Designing an antibody Fv against ThiS

The target is the thiamine biosynthesis protein ThiS from the PVC group: MKVILNGEPLDLALNVTVNDVLEKIGAANKTVATVVNEELVRSNDRANRRLQEGDRIEILNFAGGG

The starting Fv, with heavy and light chains each numbered sequentially: VH: QVQLQQSGPGLVKPSQTLSLTCAISGDSVSTTGTIWNWIRQSPSRGLEWLGRILLKPEPLNDYALSVKSRITINPDTSKNQFSLQLNSVTPEDTAVYYCARGTVKRNTAFDIWGQGTLVTVSS VL: DIQMTQSPSSLSASVGDRVTITCRASQTVTSYLAWYQQKPGKAPKLLIYAASTLQSGVPSRFSGSGSGTDFTLTISSLQPEDFATYYCQQYSTYGTFGQGTKVEIK

Predicted complex (target, then binder):
């Protein structure tokens, strides 16, 4: 399936979650806010938030927080 | 209609702490997906983003590297405000300081700005 | 750190002219690019976000284009009230601003 990640197209396998995308891009250990279709997804919900064809995902990096 | 009203002293002595407050009307500091920013502007460095906080769905903050060791941004939900504290100021911290709102719906660009506060750091 | 380079630093133009201002990022910011207008003594005002999306209430003579590293703000027909300084800002990482472009009306 195809999604838009931070404004760029990305091909994903089926049944991929928000957590899976974070692992794929190397952001699983980073302090981020995650947005799917203009809605923030809590960190506790990321493992259960499945993506669909055409979803828009934005990863907001809060790298300076630490 | 959302408005940001800034307050705080315009003169701060070197080595002291700069403290500013941004009062919010027409929105809440704790609105989900709303990010609250501080920016400053000086003739020598232009516009500089300083940091931001997000309260909901979970608290996050982010500070510019140039000030990270000296800056704190805090919400005050009871007063519907957020604040800037910048420690150990020098004359290089003289600038007009702005608070600004960004939302995830506006791709986090700063759509509402406070009026600006000139802070002069001088003995 | 992502550095933003605007050009030109200033320009003079006549009412009715088409004006273009460019902004280059030192690395890709995808479409996380905003344009602001600032008049003397005032806070910046958001014109364009997400590289090309016009903010509500902004006249349609303003437009933005580009993605990645190269971005353009266009004023299709310059008006007297467009005398101002214009800033680009990337907000992909930390949120850095360009140095500004001053537009003067002849």
């Amino acid at each position: 399936m195809k999604v838009i990640l931070n404004g760029e197209p990305l091909d994903l396998a089926l049944n991929v979650t928000v957590n899976d995308v974070l692992e794929k891009i190397g952001a699983a250990n980073k302090t981020v806010a995650t947005v799917v279709n203009e809605e923030l997804v809590r960190s506790n919900d990321r493992a259960n938030r499945r993506l669909q064809e055409g979803d828009r995902i934005e990863i907001l990096n809060f790298a300076g927080g630490g | 209609q959302v408005q940001l009203q800034q307050s705080g002293p315009g003169l701060v002595k070197p080595s002291q702490t700069l403290s500013l407050t941004c009062a919010i009307s027409g929105d809440s500091v704790s609105t989900t997906g709303t990010i609250w920013n501080w920016i400053r502007q000086s003739p020598s460095r232009g516009l500089e983003w300083l940091g931001r906080i997000l309260l909901k769905p979970e608290p996050l903050n982010d500070y510019a590297l140039s000030v990270k060791s000296r800056i704190t941004i805090n919400p005050d939900t009871s007063k519907n405000q957020f604040s800037l504290q910048l420690n150990s100021v020098t004359p290089e911290d003289t600038a007009v300081y702005y608070c600004a709102r960004g939302t995830v719906k506006r791709n986090t660009a700063f759509d509402i700005w406070g009026q600006g506060t000139l802070v002069t750091v001088s003995s | 750190d992502i550095q933003m380079t605007q050009s030109p630093s200033s320009l003079s133009a006549s009412v009715g002219d088409r004006v273009t201002i460019t902004c280059r990022a030192s690395q890709t910011v995808t479409s996380y690019l905003a344009w602001y207008q600032q008049k003397p003594g005032k806070a910046p005002k958001l014109l364009i976000y997400a590289a090309s999306t016009l903010q509500s209430g902004v006249p349609s003579r303003f437009s933005g284009s580009g993605s990645g590293t190269d971005f353009t703000l266009t004023i299709s027909s310059l008006q007297p009230e467009d005398f101002a300084t214009y800033y680009c800002q990337q907000y992909s990482t930390y949120g850095t601003f360009g140095q500004g472009t001053k537009v003067e009306i002849k």

All structures and binding effects described here are computational predictions, not experimental measurements.

The first candidate combines heavy G33N, V104T and T108E with light T30V. At the start, heavy G33 grazes target L40, heavy V104 rests on target V35 and L40, heavy T108 lies against target L60, and light T30 hydrogen-bonds to the backbone of target N6. True or false: this candidate is expected to bind less tightly than the starting Fv?

True, it is predicted to bind less tightly, so the starting Fv remains the working design. No reliable pose emerges. A charged glutamate beside a target leucine may be unfavorable, but the four effects cannot be separated.

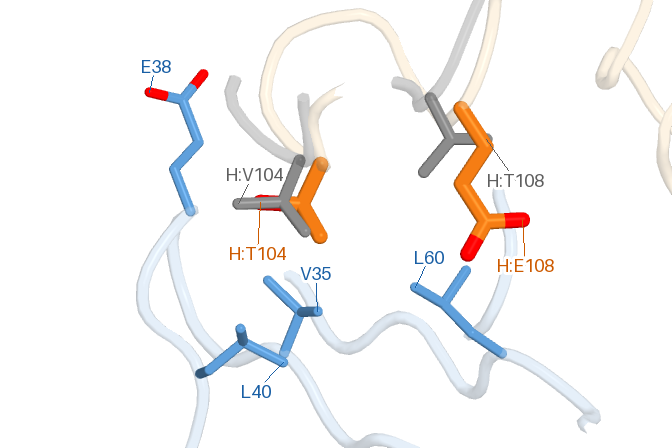
Heavy V104T and T108E overlaid on the earlier pose, with old side chains gray, new ones orange, and target V35, E38, L40 and L60 blue. The close-ups each come from a single predicted structure, whose polar contacts are dashed; only those that persist from model to model count as bonds in the text.

Should I worry that heavy G33E, R52N and P57N with light Y94R might wreck binding? Heavy R52 hydrogen-bonds to the backbone of target N61 and leans on target F62, while heavy P57 meets target L40 and R42. Heavy G33 just reaches target L40, and light Y94 brushes target A63 and G64.

Yes, binding is predicted to worsen, and the candidate's placement is uncertain. Asparagine is probably too short to replace both contacts of heavy R52, though the other mutations may contribute.

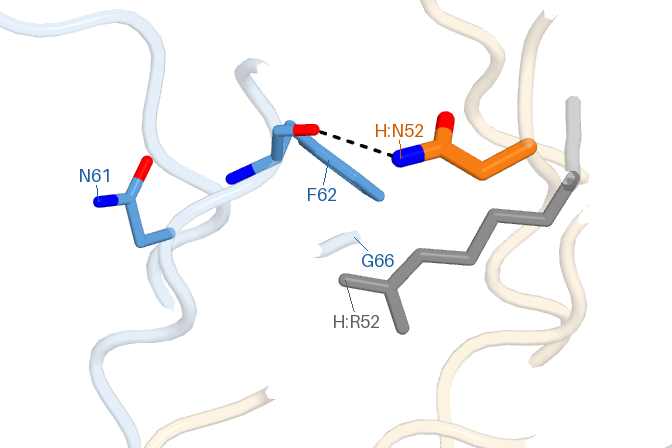
Heavy R52N beside target N61, F62 and G66.

Do heavy R52K, L54T and V104L with light Y32R strengthen or weaken the complex? Heavy R52 and L54 both contact target F62, with the arginine also bonding to target N61. Heavy V104 covers target V35 and L40, and light Y32 hydrogen-bonds to target N6 and E58.

They weaken the predicted complex greatly. There is no dependable pose to inspect, but disturbing three contact patches at once may be too much, even with some conservative mutations.

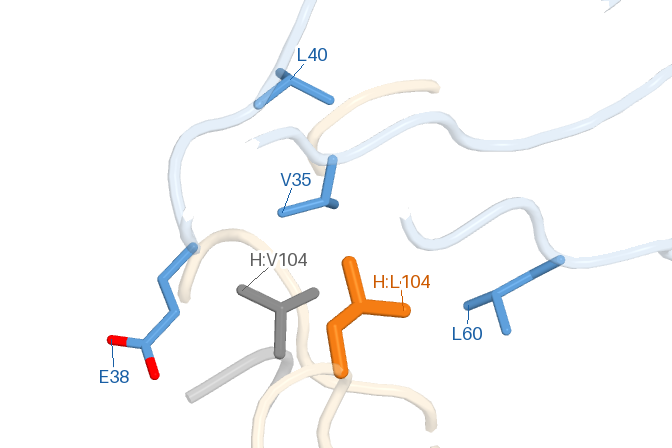
Heavy V104L with target V35, E38, L40 and L60.

Does heavy K56D reduce binding? The lysine makes only glancing contact with target L40.

No, it greatly increases predicted binding, and this candidate becomes the working design. The aspartate forms salt bridges with target R42 and R46 and a hydrogen bond to the backbone of target S43. The likely reason is that a negative charge replaces a positive one near two arginines. Nearby, heavy T32 gains a hydrogen bond to target R42 and heavy Y63 meets target G64 and G65, while heavy P57 loses its packing and heavy E58 its bond to the target S43 backbone.

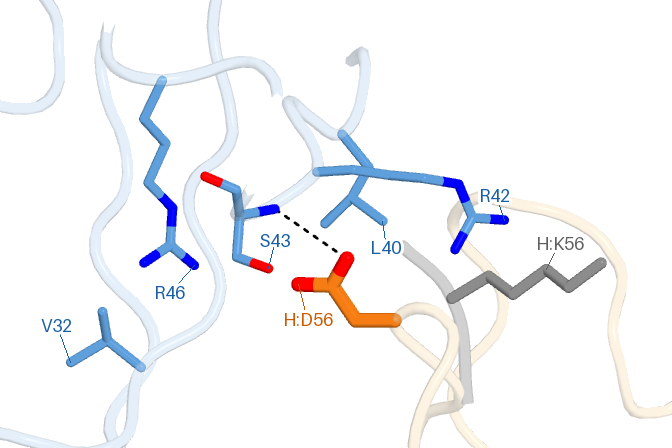
Heavy K56D, with the old binder overlaid on the new pose, near target L40, R42, S43 and R46.

Heavy N61 shares a backbone-to-backbone hydrogen bond with target G64. True or false: heavy N61Y is expected to bind less tightly than the working design?

False; predicted binding is roughly equal, and the mutation is set aside. The bond persists, as one might expect when it uses no side-chain atoms. Light T30 picks up a contact with target G7, without evident benefit.

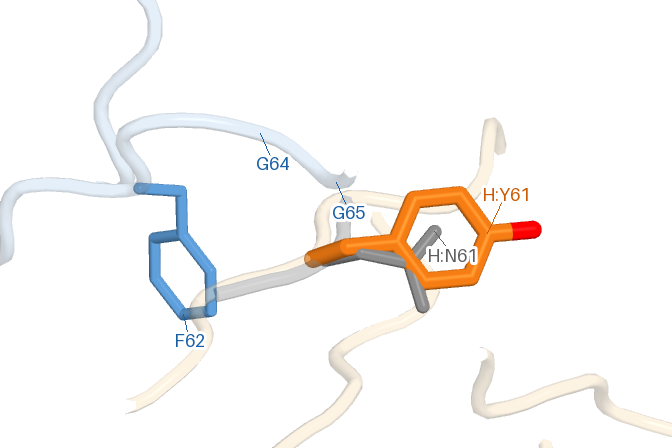
Heavy N61Y alongside target F62, G64 and G65.

Is there cause for concern in heavy L54R, P57K and V104Y with light Y32L? Heavy L54 sits against target A33 and F62, heavy P57 skims target R42, and heavy V104 contacts target V35 and E39. Light Y32 lies against target N6 and E58, hydrogen-bonding to the latter.

Yes, binding is predicted to worsen sharply. With no trustworthy pose, explanations are tentative: two positive charges arrive near the target's arginines, tyrosine may crowd heavy position 104, and leucine cannot supply the hydrogen bond to target E58.

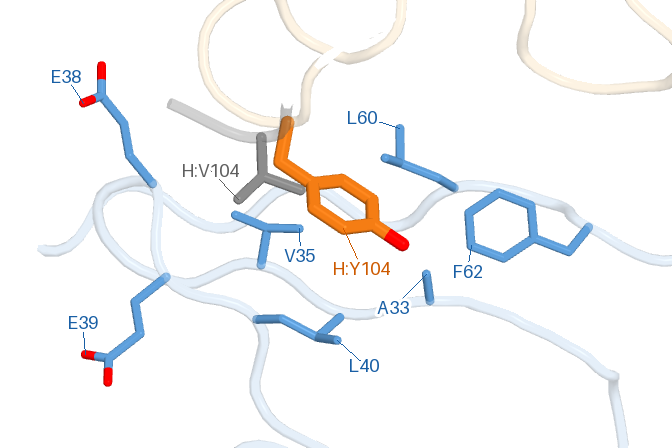
Heavy V104Y among target V35, E38, E39 and L40.

Is the complex stronger or weaker with heavy N61Y and V104T plus light Y32H and S92F? Heavy N61 pairs with the backbone of target G64, heavy V104 touches target V35 and E39, and light Y32 engages target N6 and E58. Light S92 has no lasting contact.

It is predicted to be stronger, and all four mutations enter the working design. Heavy Y61 makes backbone bonds with target A63 and G64 and rests on target G65, although heavy Y63 loses its contact with target G64. Heavy T104 keeps target V35 and adds a hydrogen bond to the backbone of target E38, while heavy K105 gains a salt bridge with target E39. Light H32 preserves the tyrosine's contacts, and light F92 only grazes target N6. The added polar contacts plausibly help, but no single mutation can take the credit, and heavy N61Y alone was neutral.

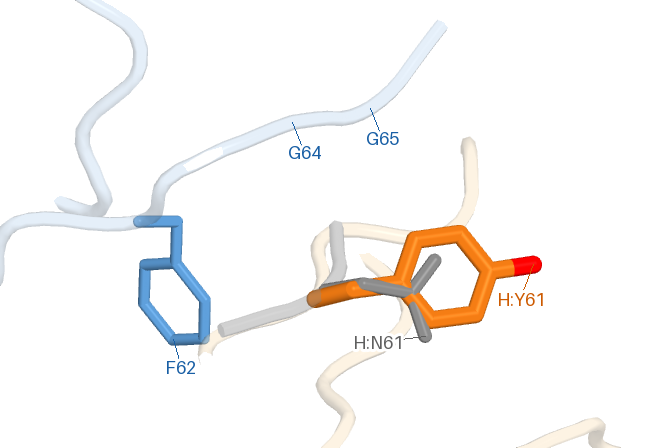
Heavy N61Y near target F62, G64 and G65.

Do heavy L54M, L60R and Y61T with light T28V reduce binding? Heavy L54 contacts target A33 and F62, heavy L60 also meets target F62, and heavy Y61 runs along target A63 to G65. Light T28 scarcely reaches target E8.

Yes, they reduce predicted binding substantially. Heavy M54 adds target L40, and heavy R60 hydrogen-bonds to target V32 and S43, but its charge lands near target R46. Heavy D56 loses its bonds to target S43 and R46, heavy T61 retains only a bond to target G64, and light V28 makes no steady contact. Repulsion and the disrupted salt bridge may outweigh the new bonds.

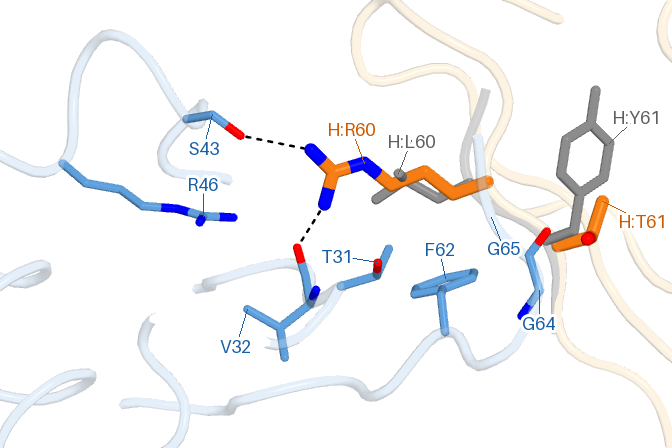
Heavy L60R and Y61T with target V32, S43, R46, F62 and G64.

True or false: heavy G33R, E58N, T104L and T108I together loosen predicted binding? Heavy G33 and E58 lightly touch target L40 and G66, respectively. Heavy T104 contacts target V35 and bonds to the target E38 backbone, and heavy T108 rests on target L60.

True, the computed binding is weaker. Heavy L104 spreads over target V35, E38, E39 and L40, but the hydrogen bond is gone, as are the links from heavy K105 to target E39 and heavy T32 to target R42. Heavy I108 keeps target L60, while heavy R33 and N58 find no stable partner. Extra nonpolar contact apparently fails to repay the polar losses.

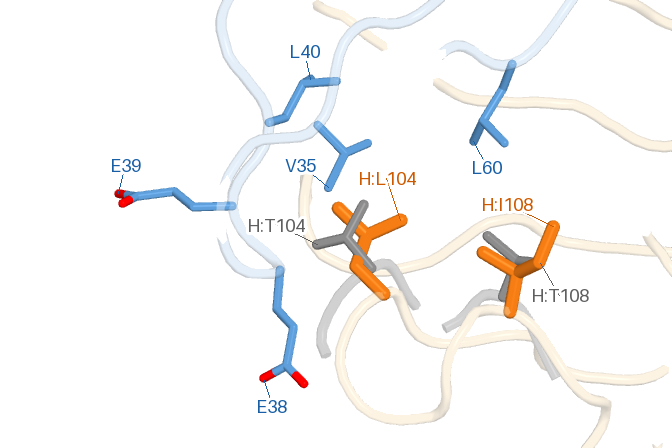
Heavy T104L and T108I beside target V35, E38, E39, L40 and L60.

Should I be uneasy about heavy G33Y, L54W, L60W and Y61M? Heavy G33 brushes target L40, heavy L54 meets target A33 and F62, heavy L60 adjoins target F62, and heavy Y61 follows target A63 to G65.

Yes, binding is expected to be far worse, and no convincing pose is found. Two tryptophans may be too bulky for the space the leucines fill around target F62.

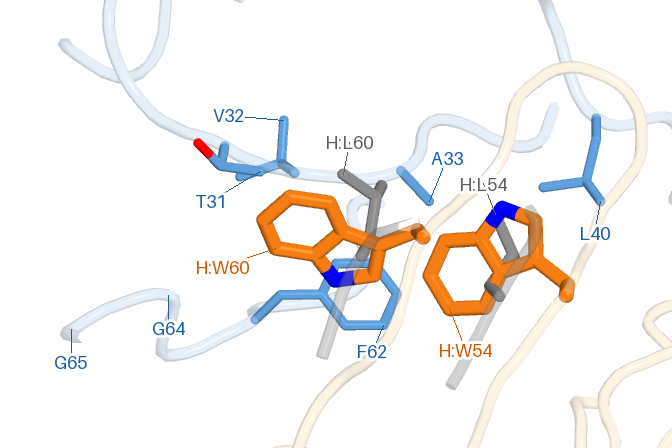
Heavy L60W and L54W near target T31, A33, L40 and F62.

Do heavy I35F, D56H and P57F with light F92P strengthen or weaken the complex? Heavy D56 touches target R42, bonds to the target S43 backbone and forms a salt bridge with target R46. Heavy I35, heavy P57 and light F92 make marginal contact with target L60, R42 and N6, respectively.

They weaken the modelled complex severely, leaving its geometry unresolved. Losing the aspartate is a likely contributor, given its earlier benefit, though the phenylalanines and proline could also distort the loops.

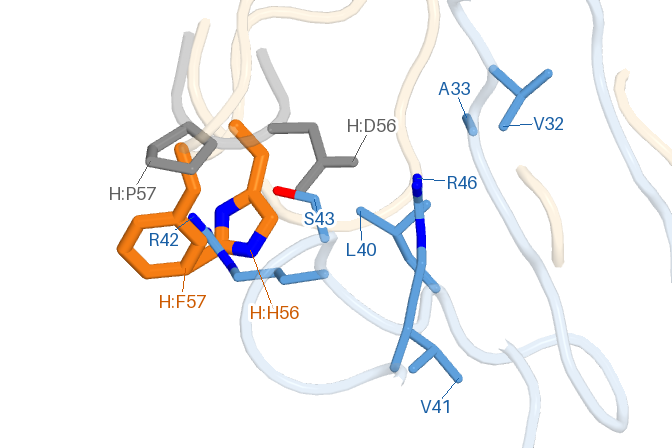
Heavy D56H and P57F overlaid on the earlier pose, near target L40, R42, S43 and R46.

Does binding fall with heavy L54P, P59L and Y61R plus light F92W? Heavy L54 lies against target A33 and F62. Heavy P59 pairs backbones with target G66, as heavy Y61 does with target A63 and G64, and light F92 skims target N6.

Yes, predicted binding falls steeply. The candidate cannot be placed reliably, so contacts offer no explanation. One possibility is that proline at heavy position 54 deforms the strand leading into this contact-rich loop.

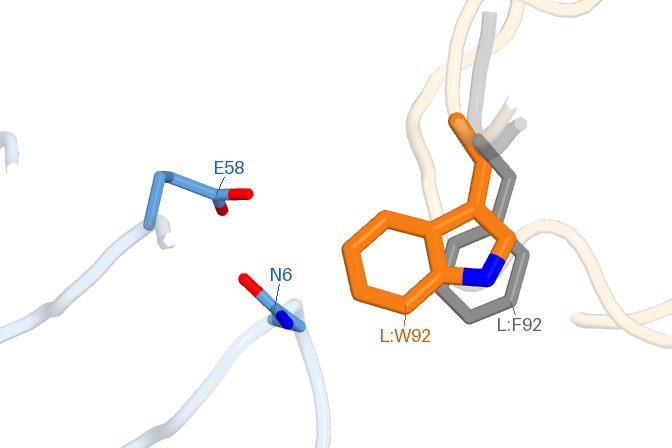
Light F92W overlaid on the earlier pose, with target N6 and E58.

True or false: the candidate combining heavy T32A and P59F with light T93N and G95S is predicted to bind less tightly than the working design? Heavy T32 touches target L40 and hydrogen-bonds to target R42, and heavy P59 has its backbone bond to target G66. Neither light residue has a consistent contact.

False; binding is predicted to be tighter, and all four mutations are carried forward. Heavy F59 keeps the backbone bond, heavy A32 only brushes its former partners, and light N93 and S95 remain without steady contacts. Heavy Y61 gains packing against target A63 and G64, and heavy T104 against target E38, while heavy D56 loses it against target R42. The mutated residues' own contacts do not explain the gain, which may come from how the loops settle.

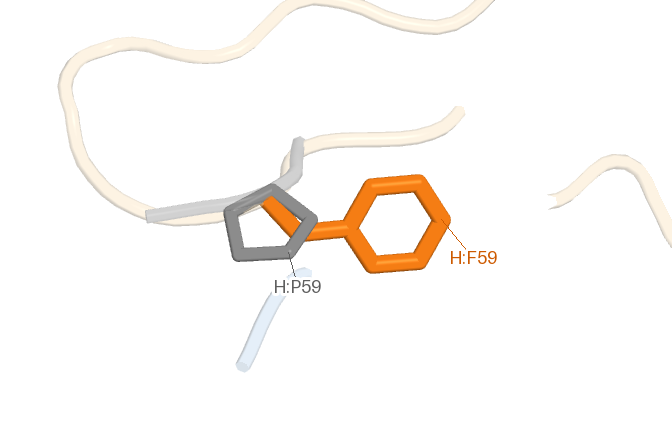
Heavy P59F, with no target residue close enough to be drawn.

Heavy R52 hydrogen-bonds to the backbone of target N61 and lies against target F62. Should I worry about heavy R52V?

Yes, binding is predicted to worsen. Valine loses the hydrogen bond and hardly reaches target F62. Heavy D56 gains a salt bridge with target R42 and heavy D62 a contact with target A63, but these do not compensate. This lone mutation suggests that arginine's reach and hydrogen-bond donors matter here.

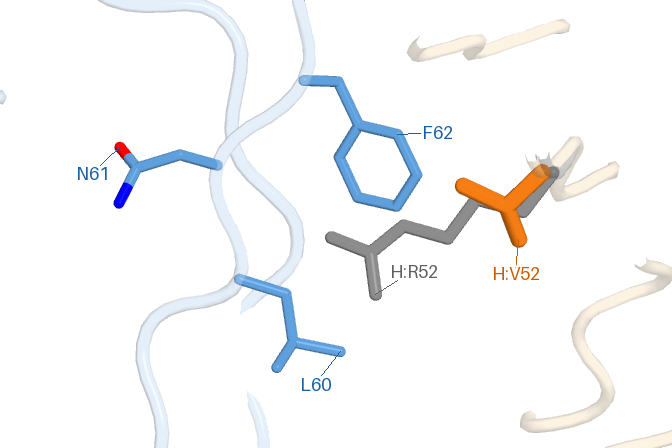
Heavy R52V beside target L60, N61 and F62.

Do heavy I35T, P57D, E58S and L60Y tighten or loosen the complex? Heavy I35 and P57 graze target L60 and R42, respectively, heavy E58 has no steady partner, and heavy L60 rests on target F62.

They are predicted to loosen it. Heavy Y60 reaches target T31, F62, G65 and G66, and heavy S58 meets target G66. Heavy D57 only skims target R42 and N44, and heavy T35 has no lasting contact. Meanwhile, heavy Y61 loses its packing against target A63 and G65, so the new tyrosine may gain contacts at its neighbor's expense.

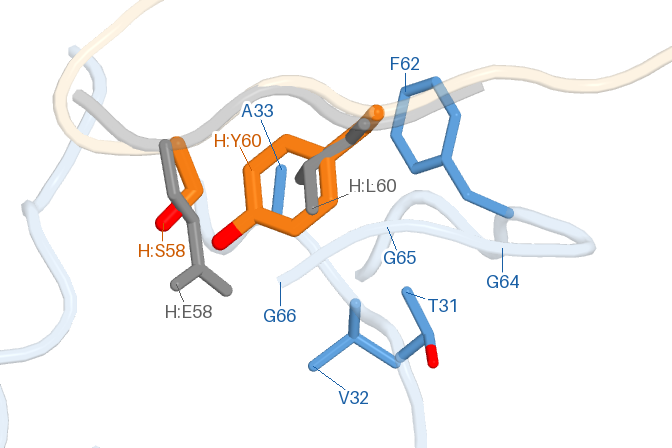
Heavy L60Y and E58S with target T31, F62, G65 and G66.

Does heavy T104I reduce binding? The threonine sits against target V35 and E38 and hydrogen-bonds to the latter's backbone.

Yes, it reduces predicted binding. Isoleucine touches the same two residues but has no hydroxyl for the hydrogen bond, and the salt bridge from heavy K105 to target E39 disappears. Both losses also accompanied leucine here, suggesting that threonine helps position the loop.

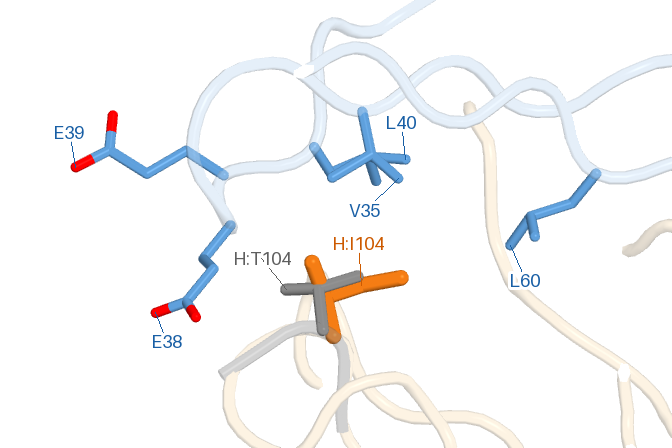
Heavy T104I near target V35, E38, E39 and L40.

Heavy E58 makes no persistent contact with the target. True or false: heavy E58D is predicted to bind less tightly than the working design?

False; computed binding is about the same, and the glutamate stays. Aspartate finds no steady partner either, so shortening this side chain while keeping its charge seems to matter little.

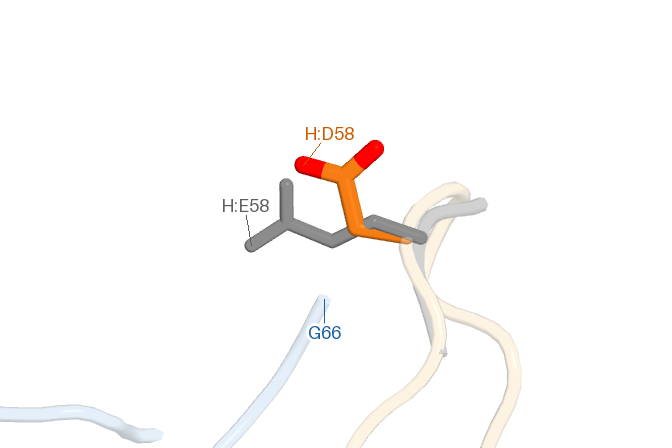
Heavy E58D with target G66.

The best design overall carries heavy T32A, K56D, P59F, N61Y and V104T with light Y32H, S92F, T93N and G95S. It has a confidently modelled interface and is predicted to bind far better than the starting Fv.

Its sequence is: VH: QVQLQQSGPGLVKPSQTLSLTCAISGDSVSTAGTIWNWIRQSPSRGLEWLGRILLDPEFLYDYALSVKSRITINPDTSKNQFSLQLNSVTPEDTAVYYCARGTTKRNTAFDIWGQGTLVTVSS VL: DIQMTQSPSSLSASVGDRVTITCRASQTVTSHLAWYQQKPGKAPKLLIYAASTLQSGVPSRFSGSGSGTDFTLTISSLQPEDFATYYCQQYFNYSTFGQGTKVEIK

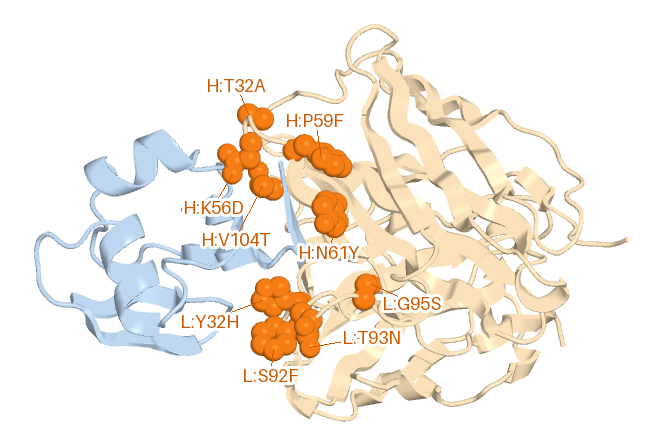
The whole final complex, with the target pale blue, the binder pale orange, and side chains that differ from the start as orange spheres.

What does ThiS want from a binder? The predictions favor a negative charge at heavy position 56, facing target R42 and R46; aspartate there is the only single mutation tested that gives a large gain. Around target F62 they favor heavy R52, which also reaches the target N61 backbone, and the moderately sized, nonpolar heavy L54 and L60, with heavy D62 alongside. Heavy F59 and Y61 hold the target's glycine-rich tail through backbone bonds, although the benefit of those particular side chains is not isolated.

The predictions also favor a small hydroxyl-bearing residue at heavy position 104, touching target V35 and bonding to target E38 while heavy K105 pairs with target E39. At light position 32, a ring that can hydrogen-bond, histidine or tyrosine, suits target N6 and E58.

They disfavor replacing heavy R52 with a short side chain or heavy T104 with a larger nonpolar one. Less certainly, since the evidence comes from combined mutations, they disfavor added positive charge near the target's arginines and bulky rings or proline in place of the leucines around target F62. Extra contacts tend not to improve predicted binding when they cost established hydrogen bonds and salt bridges.